Researcher: The target is tRNA 2-thiouridine synthesizing protein A from Actinomycetes, possibly a single domain of it. The binder is a nanobody, numbered sequentially rather than by an antibody scheme.

Target: MERLPDGAHLLRGGDLGCARLLVLLRQEAKQLPEGAVVHLETSDPIAPIDLPAWCRITGHGYLGPVEDEGVPRYGVRLSPVAKATDPQFPWRVVG

Starting binder: EVQLVESGGGLVQPGGSLRLSCAASDYISSFFSVGWYRQAPGKGREFVAAIYSNGDTYYADSVKGRFTISRDNSKNTVYLQMNSLRAEDTAVYYCAALNLDEDGERYWGQGTQVTVSS

A model of the two together, with the target as the first chain:
């Protein structure tokens, strides 16, 4: 995961859809500090719908669209109090 | 393998109503989202509505106020109630379900035709 000059972390989706990016984010978040900001880069047109929903379900913060370089980017703030999710299904809250 | 079967399409006059159903072979509540897309001849597939695992709903601007998505977990089915139908609503309607698994892919039904005509 790339580190941006402002301290945010960039996860580039390439050809991957938003759903795949969320699976990767869950795995990479283990290495990130509490409250880290991640910019998810994806051209998936459902991303501005799925990402706020995922954040509401998990308790993370959705920051909306952020500055990009031609492929849309969306900001998420990782919450240290977010509900635990399934390792393979990050939308499923576990206990 | 997830299977989705749409039903409830048909021919209806402008201003009429239809209720589409999407029955799933797996527990509908286990998906991150279940939604409806539509495709008119010669056009790309367009998002219509979605219901998320927490019960939240979202609609395309073109259908807000006229269409309602709902979920019945006991029947393992998602519904799309379509009211005040217009000619421009004519399309094949597809149910789509999303698990955020390793591949992050949508599962699609085969579609049901909705035709709004005088």
């Amino acid at each position: 995961m790339e580190r941006l000059p402002d301290g945010a972390h960039l996860l580039r989706g390439g050809d991957l859809g938003c759903a795949r990016l969320l699976v990767l984010l869950r795995q990479e978040a283990k290495q990130l500090p509490e409250g880290a900001v991640v910019h998810l880069e994806t051209s998936d047109p459902i991303a501005p719908i799925d990402l706020p929903a995922w954040c509401r379900i998990t308790g993370h913060g959705y920051l909306g669209p952020v500055e990009d370089e031609g492929v849309p980017r969306y900001g998420v703030r990782l919450s240290p109090v977010a509900k635990a999710t399934d390792p393979q299904f990050p939308w499923r809250v576990v206990g | 393998e997830v299977q989705l079967v749409e039903s409830g399409g048909g021919l209806v006059q402008p201003g009429g109503s239809l209720r589409l159903s999407c029955a799933a072979s797996d527990y509908i509540s286990s998906f991150f989202s279940v939604g409806w897309y539509r495709q008119a001849p010669g056009k790309g597939r367009e998002f219509v509505a979605a219901i998320y695992s927490n019960g939240d709903t979202y609609y395309a601007d073109s259908v807000k106020g006229r269409f309602t998505i709902s979920r019945d977990n006991s029947k393992n089915t998602v519904y799309l109630q379509m009211n005040s139908l217009r000619a421009e609503d004519t399309a094949v309607y597809y149910c789509a379900a999303l698990n955020l698994d390793e591949d992050g892919e949508r599962y699609w039904g085969q579609g049901t035709q909705v035709t709004v005509s005088s």

Where do they meet?

Modeller: At a helical face of the target around I49 to I57, and a loop around its W91. All structures and outcomes here come from computation, not measurement.

Researcher: Take binder mutations S30Y+Y58H+L100I. S30 makes a backbone hydrogen bond to target W91, Y58 rests on target I49, and L100 contacts target A19, L22, P90 and W91. What happens?

Modeller: Predicted binding is essentially unchanged, so the start remains the working design. The pose shifts: Y30 has no steady partner, H58 still meets target I49, and I100 keeps only target W91. New contacts elsewhere may offset the losses.

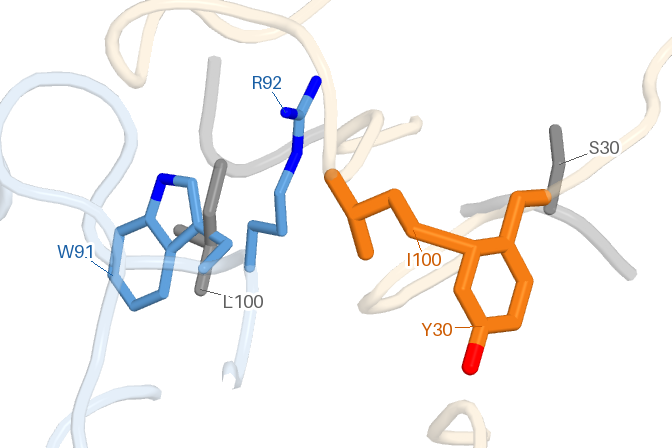
L100I and S30Y near target W91 and R92, with the old binder laid onto the new pose, old side chains gray, new ones orange and target residues blue. These views use one predicted model apiece and draw its polar contacts as dashes; the text follows the consensus of the predictions, so the two can differ.

Researcher: And L100I alone, replacing the CDR3 leucine that lies against target A19, L22, P90 and W91?

Modeller: That is a predicted loss, with no reliable pose. Branching near the backbone may fit poorly here, which the accompanying mutations perhaps compensate for in the previous design.

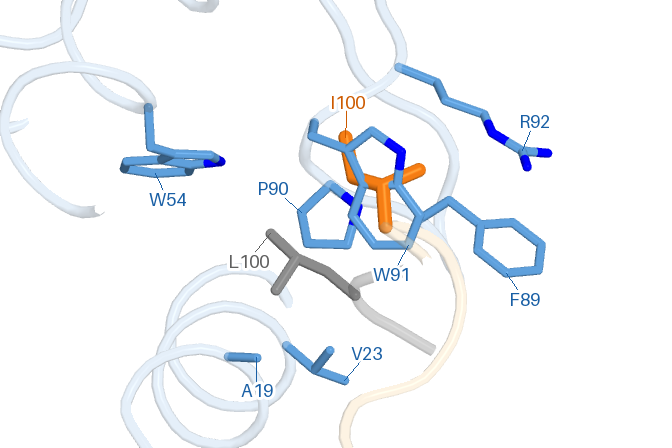
L100I laid onto the earlier pose, near target A19, P90 and W91.

Researcher: What about N99R? This CDR3 asparagine leans on target W91.

Modeller: The calculation shows no real preference, so N99 stays. Arginine reaches target F89 as well as W91, but the added contact brings no evident benefit.

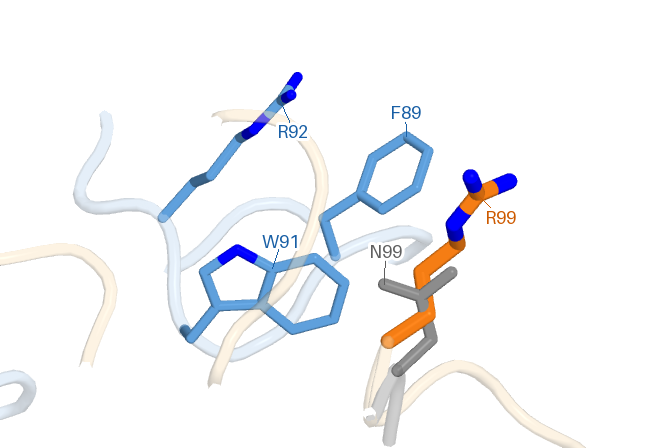
N99R beside target F89, W91 and R92.

Researcher: And S30D in CDR1, where serine has that backbone bond to target W91?

Modeller: Predicted binding stays about level, and the mutation is set aside. Aspartate contacts target R92 and forms a salt bridge with it, which may merely replace the lost bond.

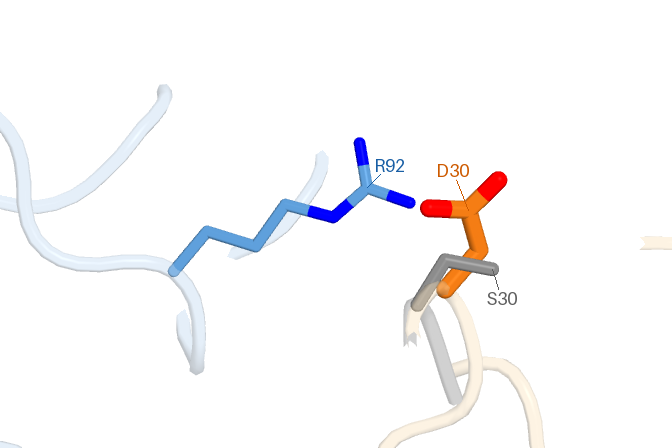
S30D beside target R92.

Researcher: In CDR2, binder Y52 touches target I49, D50 and A53 and hydrogen-bonds to that D50. How does Y52D fare?

Modeller: It is disfavored by the calculation, and no dependable pose emerges. Aspartate removes the ring and would probably place a negative charge beside target D50.

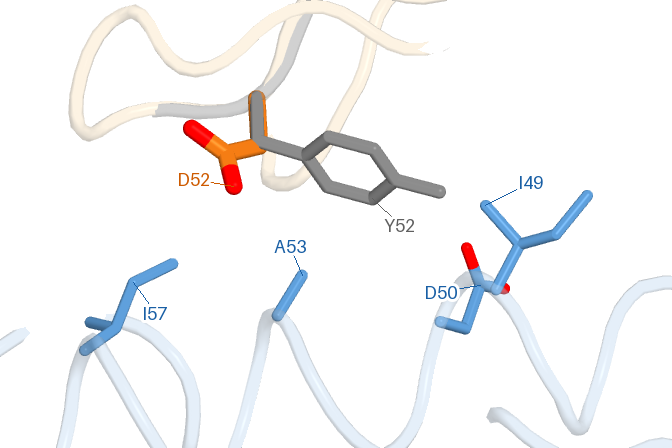
Y52D laid onto the earlier pose, near target I49, D50 and A53.

Researcher: Binder F32, in CDR1, sits among target D50, A53, W54, I57 and W91. What does F32Y do?

Modeller: Predicted binding is reduced. The pose is uncertain, but this largely nonpolar pocket may lack room or a partner for the hydroxyl.

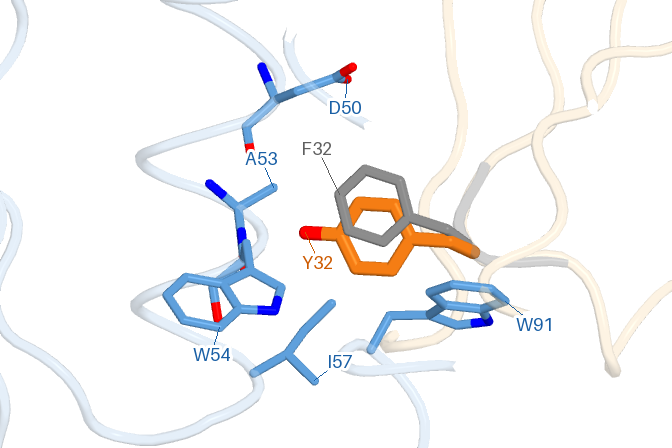
F32Y laid onto the earlier pose, among target D50, A53, W54, I57 and W91.

Researcher: Consider N99V+E102D+D103Y in CDR3. N99 contacts target W91, E102 makes a backbone hydrogen bond to target R20, and D103 grazes that arginine.

Modeller: This gives a predicted gain and becomes the working design. In a shifted pose, Y103 lies against target Q88 and F89, while V99 and D102 only brush that loop. Binder L98 moves from target A19 to W91, and framework Y37 replaces binder F47 against target I46. The new aromatic packing may help, but no single mutation can take the credit.

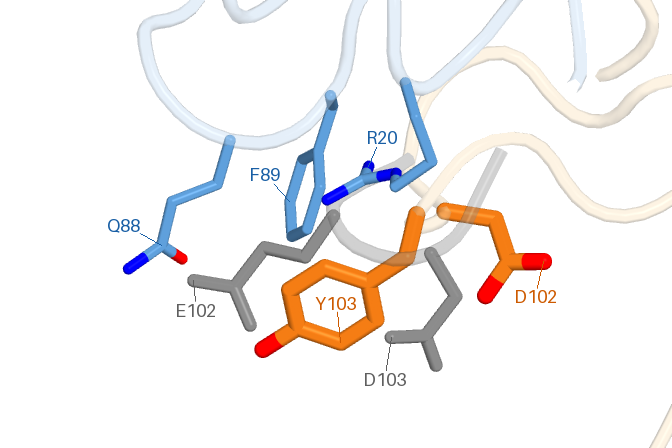
D103Y and E102D near target R20, Q88 and F89, with the old binder laid onto the new pose.

Researcher: What of Y52Q? The tyrosine keeps its earlier contacts and now also hydrogen-bonds to the backbone of target I49.

Modeller: A large predicted loss follows, without a trustworthy pose. Neutral glutamine is disfavored just as aspartate is, so charge alone seems an insufficient explanation. The position probably needs tyrosine's ring and well-placed hydroxyl.

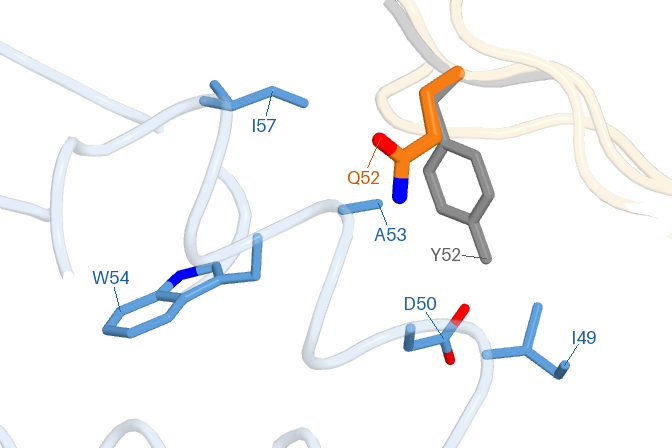
Y52Q laid onto the earlier pose, near target I49, D50 and A53.

Researcher: And Y58F+L98F+R106I? Y58 covers target I49, P52 and A53, and L98 meets target W91. R106 touches target I46 and forms a salt bridge with target D50.

Modeller: The calculation strongly disfavors this design and cannot place it with confidence. Losing the salt bridge, crowding target W91 or removing the tyrosine hydroxyl could each contribute.

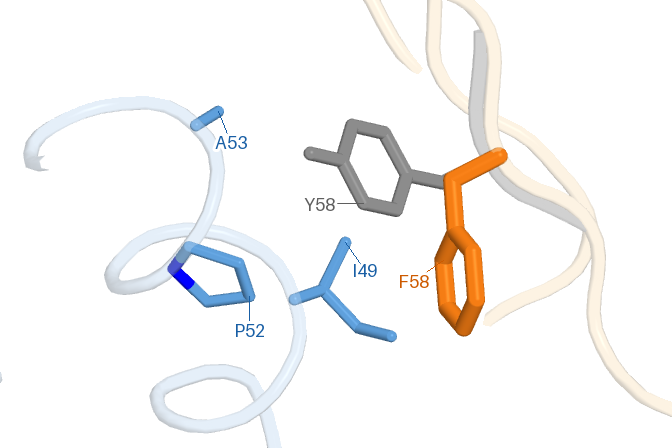
Y58F laid onto the earlier pose, near target I49, P52 and A53.

Researcher: Binder L100 now shares a backbone-to-backbone hydrogen bond with target R92. What comes of L100M?

Modeller: Predicted binding is improved, and M100 joins the working design. The bond persists, and methionine also rests against target R92. Its flexible, unbranched chain probably follows this loop more easily.

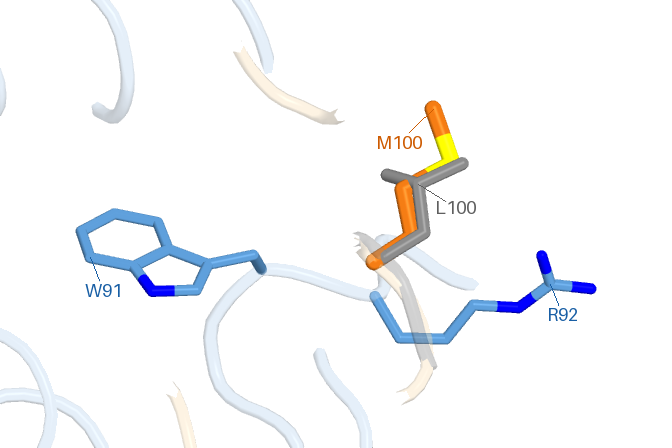
L100M beside target W91 and R92.

Researcher: How about S53I, at a CDR2 serine that just skims target I57?

Modeller: It is favored by the calculation and carried forward. Isoleucine also only skims target I57, but binder Y52 now contacts that residue, while binder M100 loses its backbone bond to target R92. The benefit may be indirect, since the isoleucine's own contacts do not explain it.

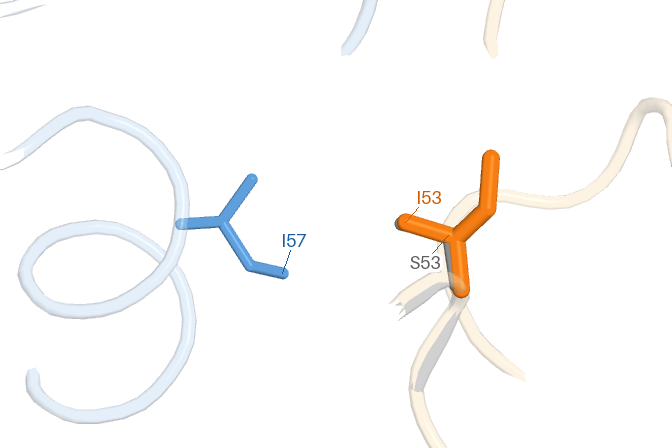
S53I beside target I57.

Researcher: Binder D56, also in CDR2, lies against target R56 in a salt bridge. What does D56T give?

Modeller: A large predicted loss. Threonine hardly reaches the arginine, and binder Y52 leaves target I57, although binder M100 regains its backbone bond. The missing charge pair is the likeliest cause.

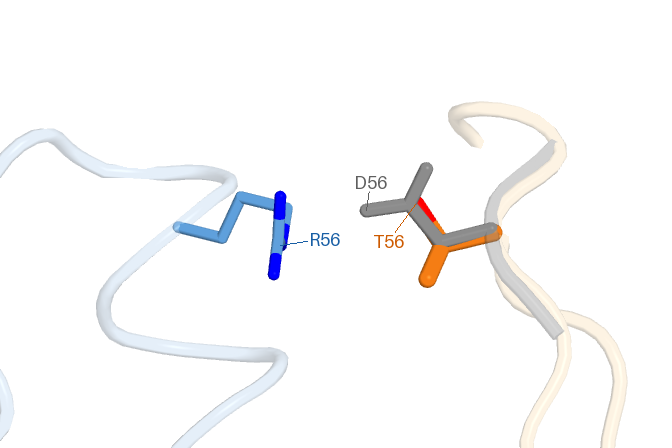
D56T beside target R56.

Researcher: And L98I, where the CDR3 leucine presses on target W91?

Modeller: Predicted binding is sharply reduced. Isoleucine still touches that tryptophan, so the contacts offer no explanation. Its different branching might strain the binder's loop.

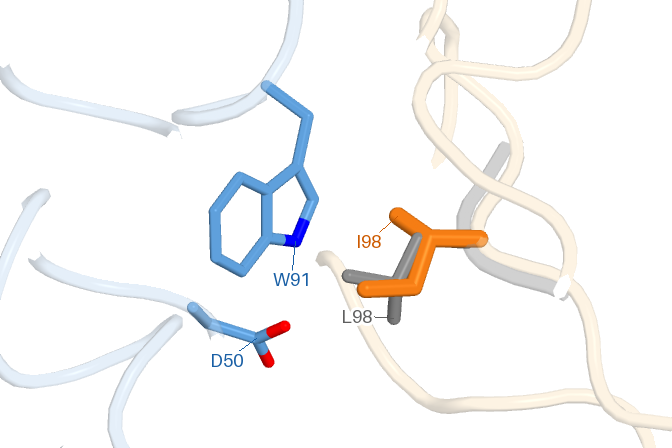
L98I near target D50 and W91.

Researcher: Take M100L+D102G+Y103R. M100 now rests on target W91, D102 brushes target Q88, F89 and P90, and Y103 lies against target Q88 and F89.

Modeller: Together they are strongly disfavored by the calculation. R103 hydrogen-bonds to target Q88 and contacts F89, but L100 and G102 make only glancing contacts. Binder G104 loses a backbone hydrogen bond to target W91, and binder Y52 loses target I57. CDR3 probably sits less snugly, though the mutations' effects cannot be separated.

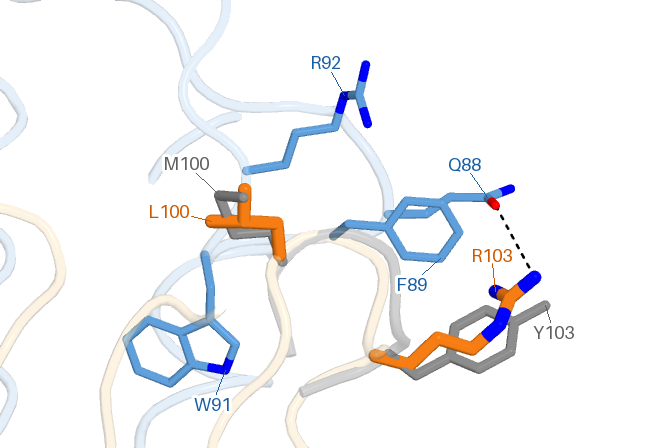
Y103R and M100L near target Q88, F89, W91 and R92.

Researcher: What about G104S, at the glycine making that backbone bond to target W91?

Modeller: The predicted loss is large. Serine keeps the bond and adds contact with target P90, but binder Y103 comes off target F89. Even a small side chain may displace its neighbor.

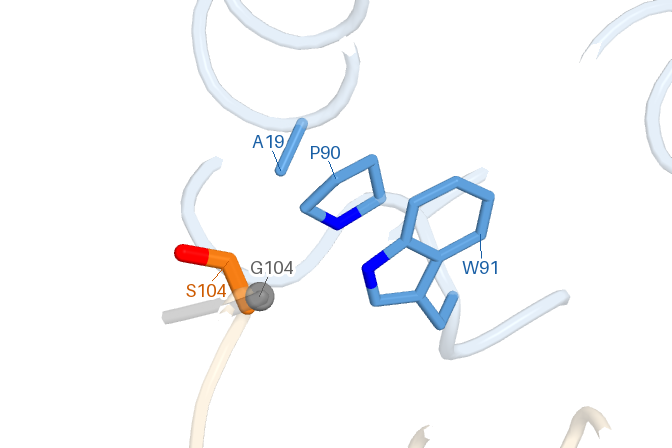
G104S near target A19, P90 and W91.

Researcher: And G104W, replacing the same glycine bonded to target W91?

Modeller: Predicted binding is greatly reduced, with no convincing pose. With both small and large replacements disfavored, the position probably needs glycine's compactness or backbone freedom.

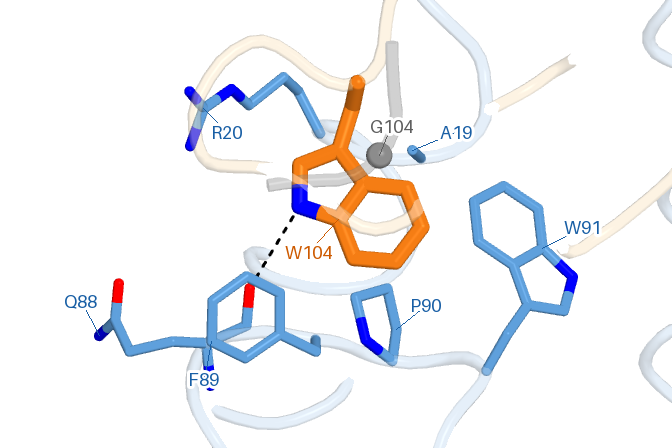
G104W laid onto the earlier pose, near target A19, R20 and Q88 to W91.

Researcher: Binder Y58, in CDR2, now contacts target A53. How does Y58F fare alone?

Modeller: It brings a predicted loss. Phenylalanine touches target P52 and A53, while binder Y52 trades packing against target I57 for D50. The hydroxyl seems to matter, though no hydrogen bond to the target accounts for it.

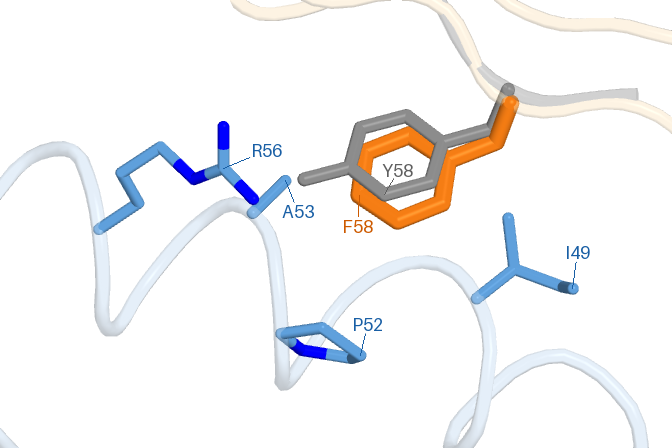
Y58F near target I49, P52, A53 and R56.

Researcher: Which design comes out best overall?

Modeller: The one carrying S53I+N99V+L100M+E102D+D103Y. Its predicted binding is greatly improved over the start, and the modelled interface is moderately confident.

Final binder: EVQLVESGGGLVQPGGSLRLSCAASDYISSFFSVGWYRQAPGKGREFVAAIYINGDTYYADSVKGRFTISRDNSKNTVYLQMNSLRAEDTAVYYCAALVMDDYGERYWGQGTQVTVSS

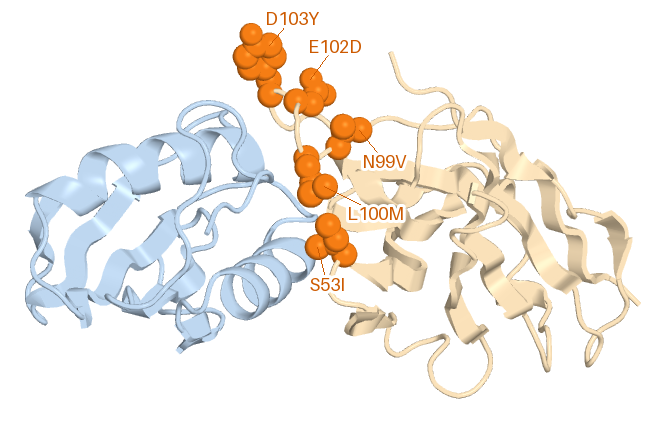
The final complex, with the target pale blue, the binder pale orange and side chains that differ from the start as orange spheres.

Researcher: So what does this target want from a binder?

Modeller: On the helical face, the predictions favor specific aromatics: binder F32 against target W54, I57 and W91, binder Y52 bonding to target I49 and D50, and binder Y58 over target A53. They also favor isoleucine at binder position 53 and an acidic D56 opposite target R56. Binder R106 pairs with target D50, though its contribution is not isolated.

Along the target's Q88 to R92 loop, they favor a close-fitting CDR3, with leucine at 98, methionine at 100 and glycine at 104 around target W91. Binder Y103, against target Q88 and F89, is favored together with V99 and D102.

The predictions argue against replacing the binder's ring at 52 with a smaller polar group, removing the charge at 56, adding a hydroxyl at 32 or dropping one at 58. They also disfavor isoleucine as a lone change at 98 or 100, and a side chain at 104. Here, even a conservative swap that keeps its contacts can reduce predicted binding.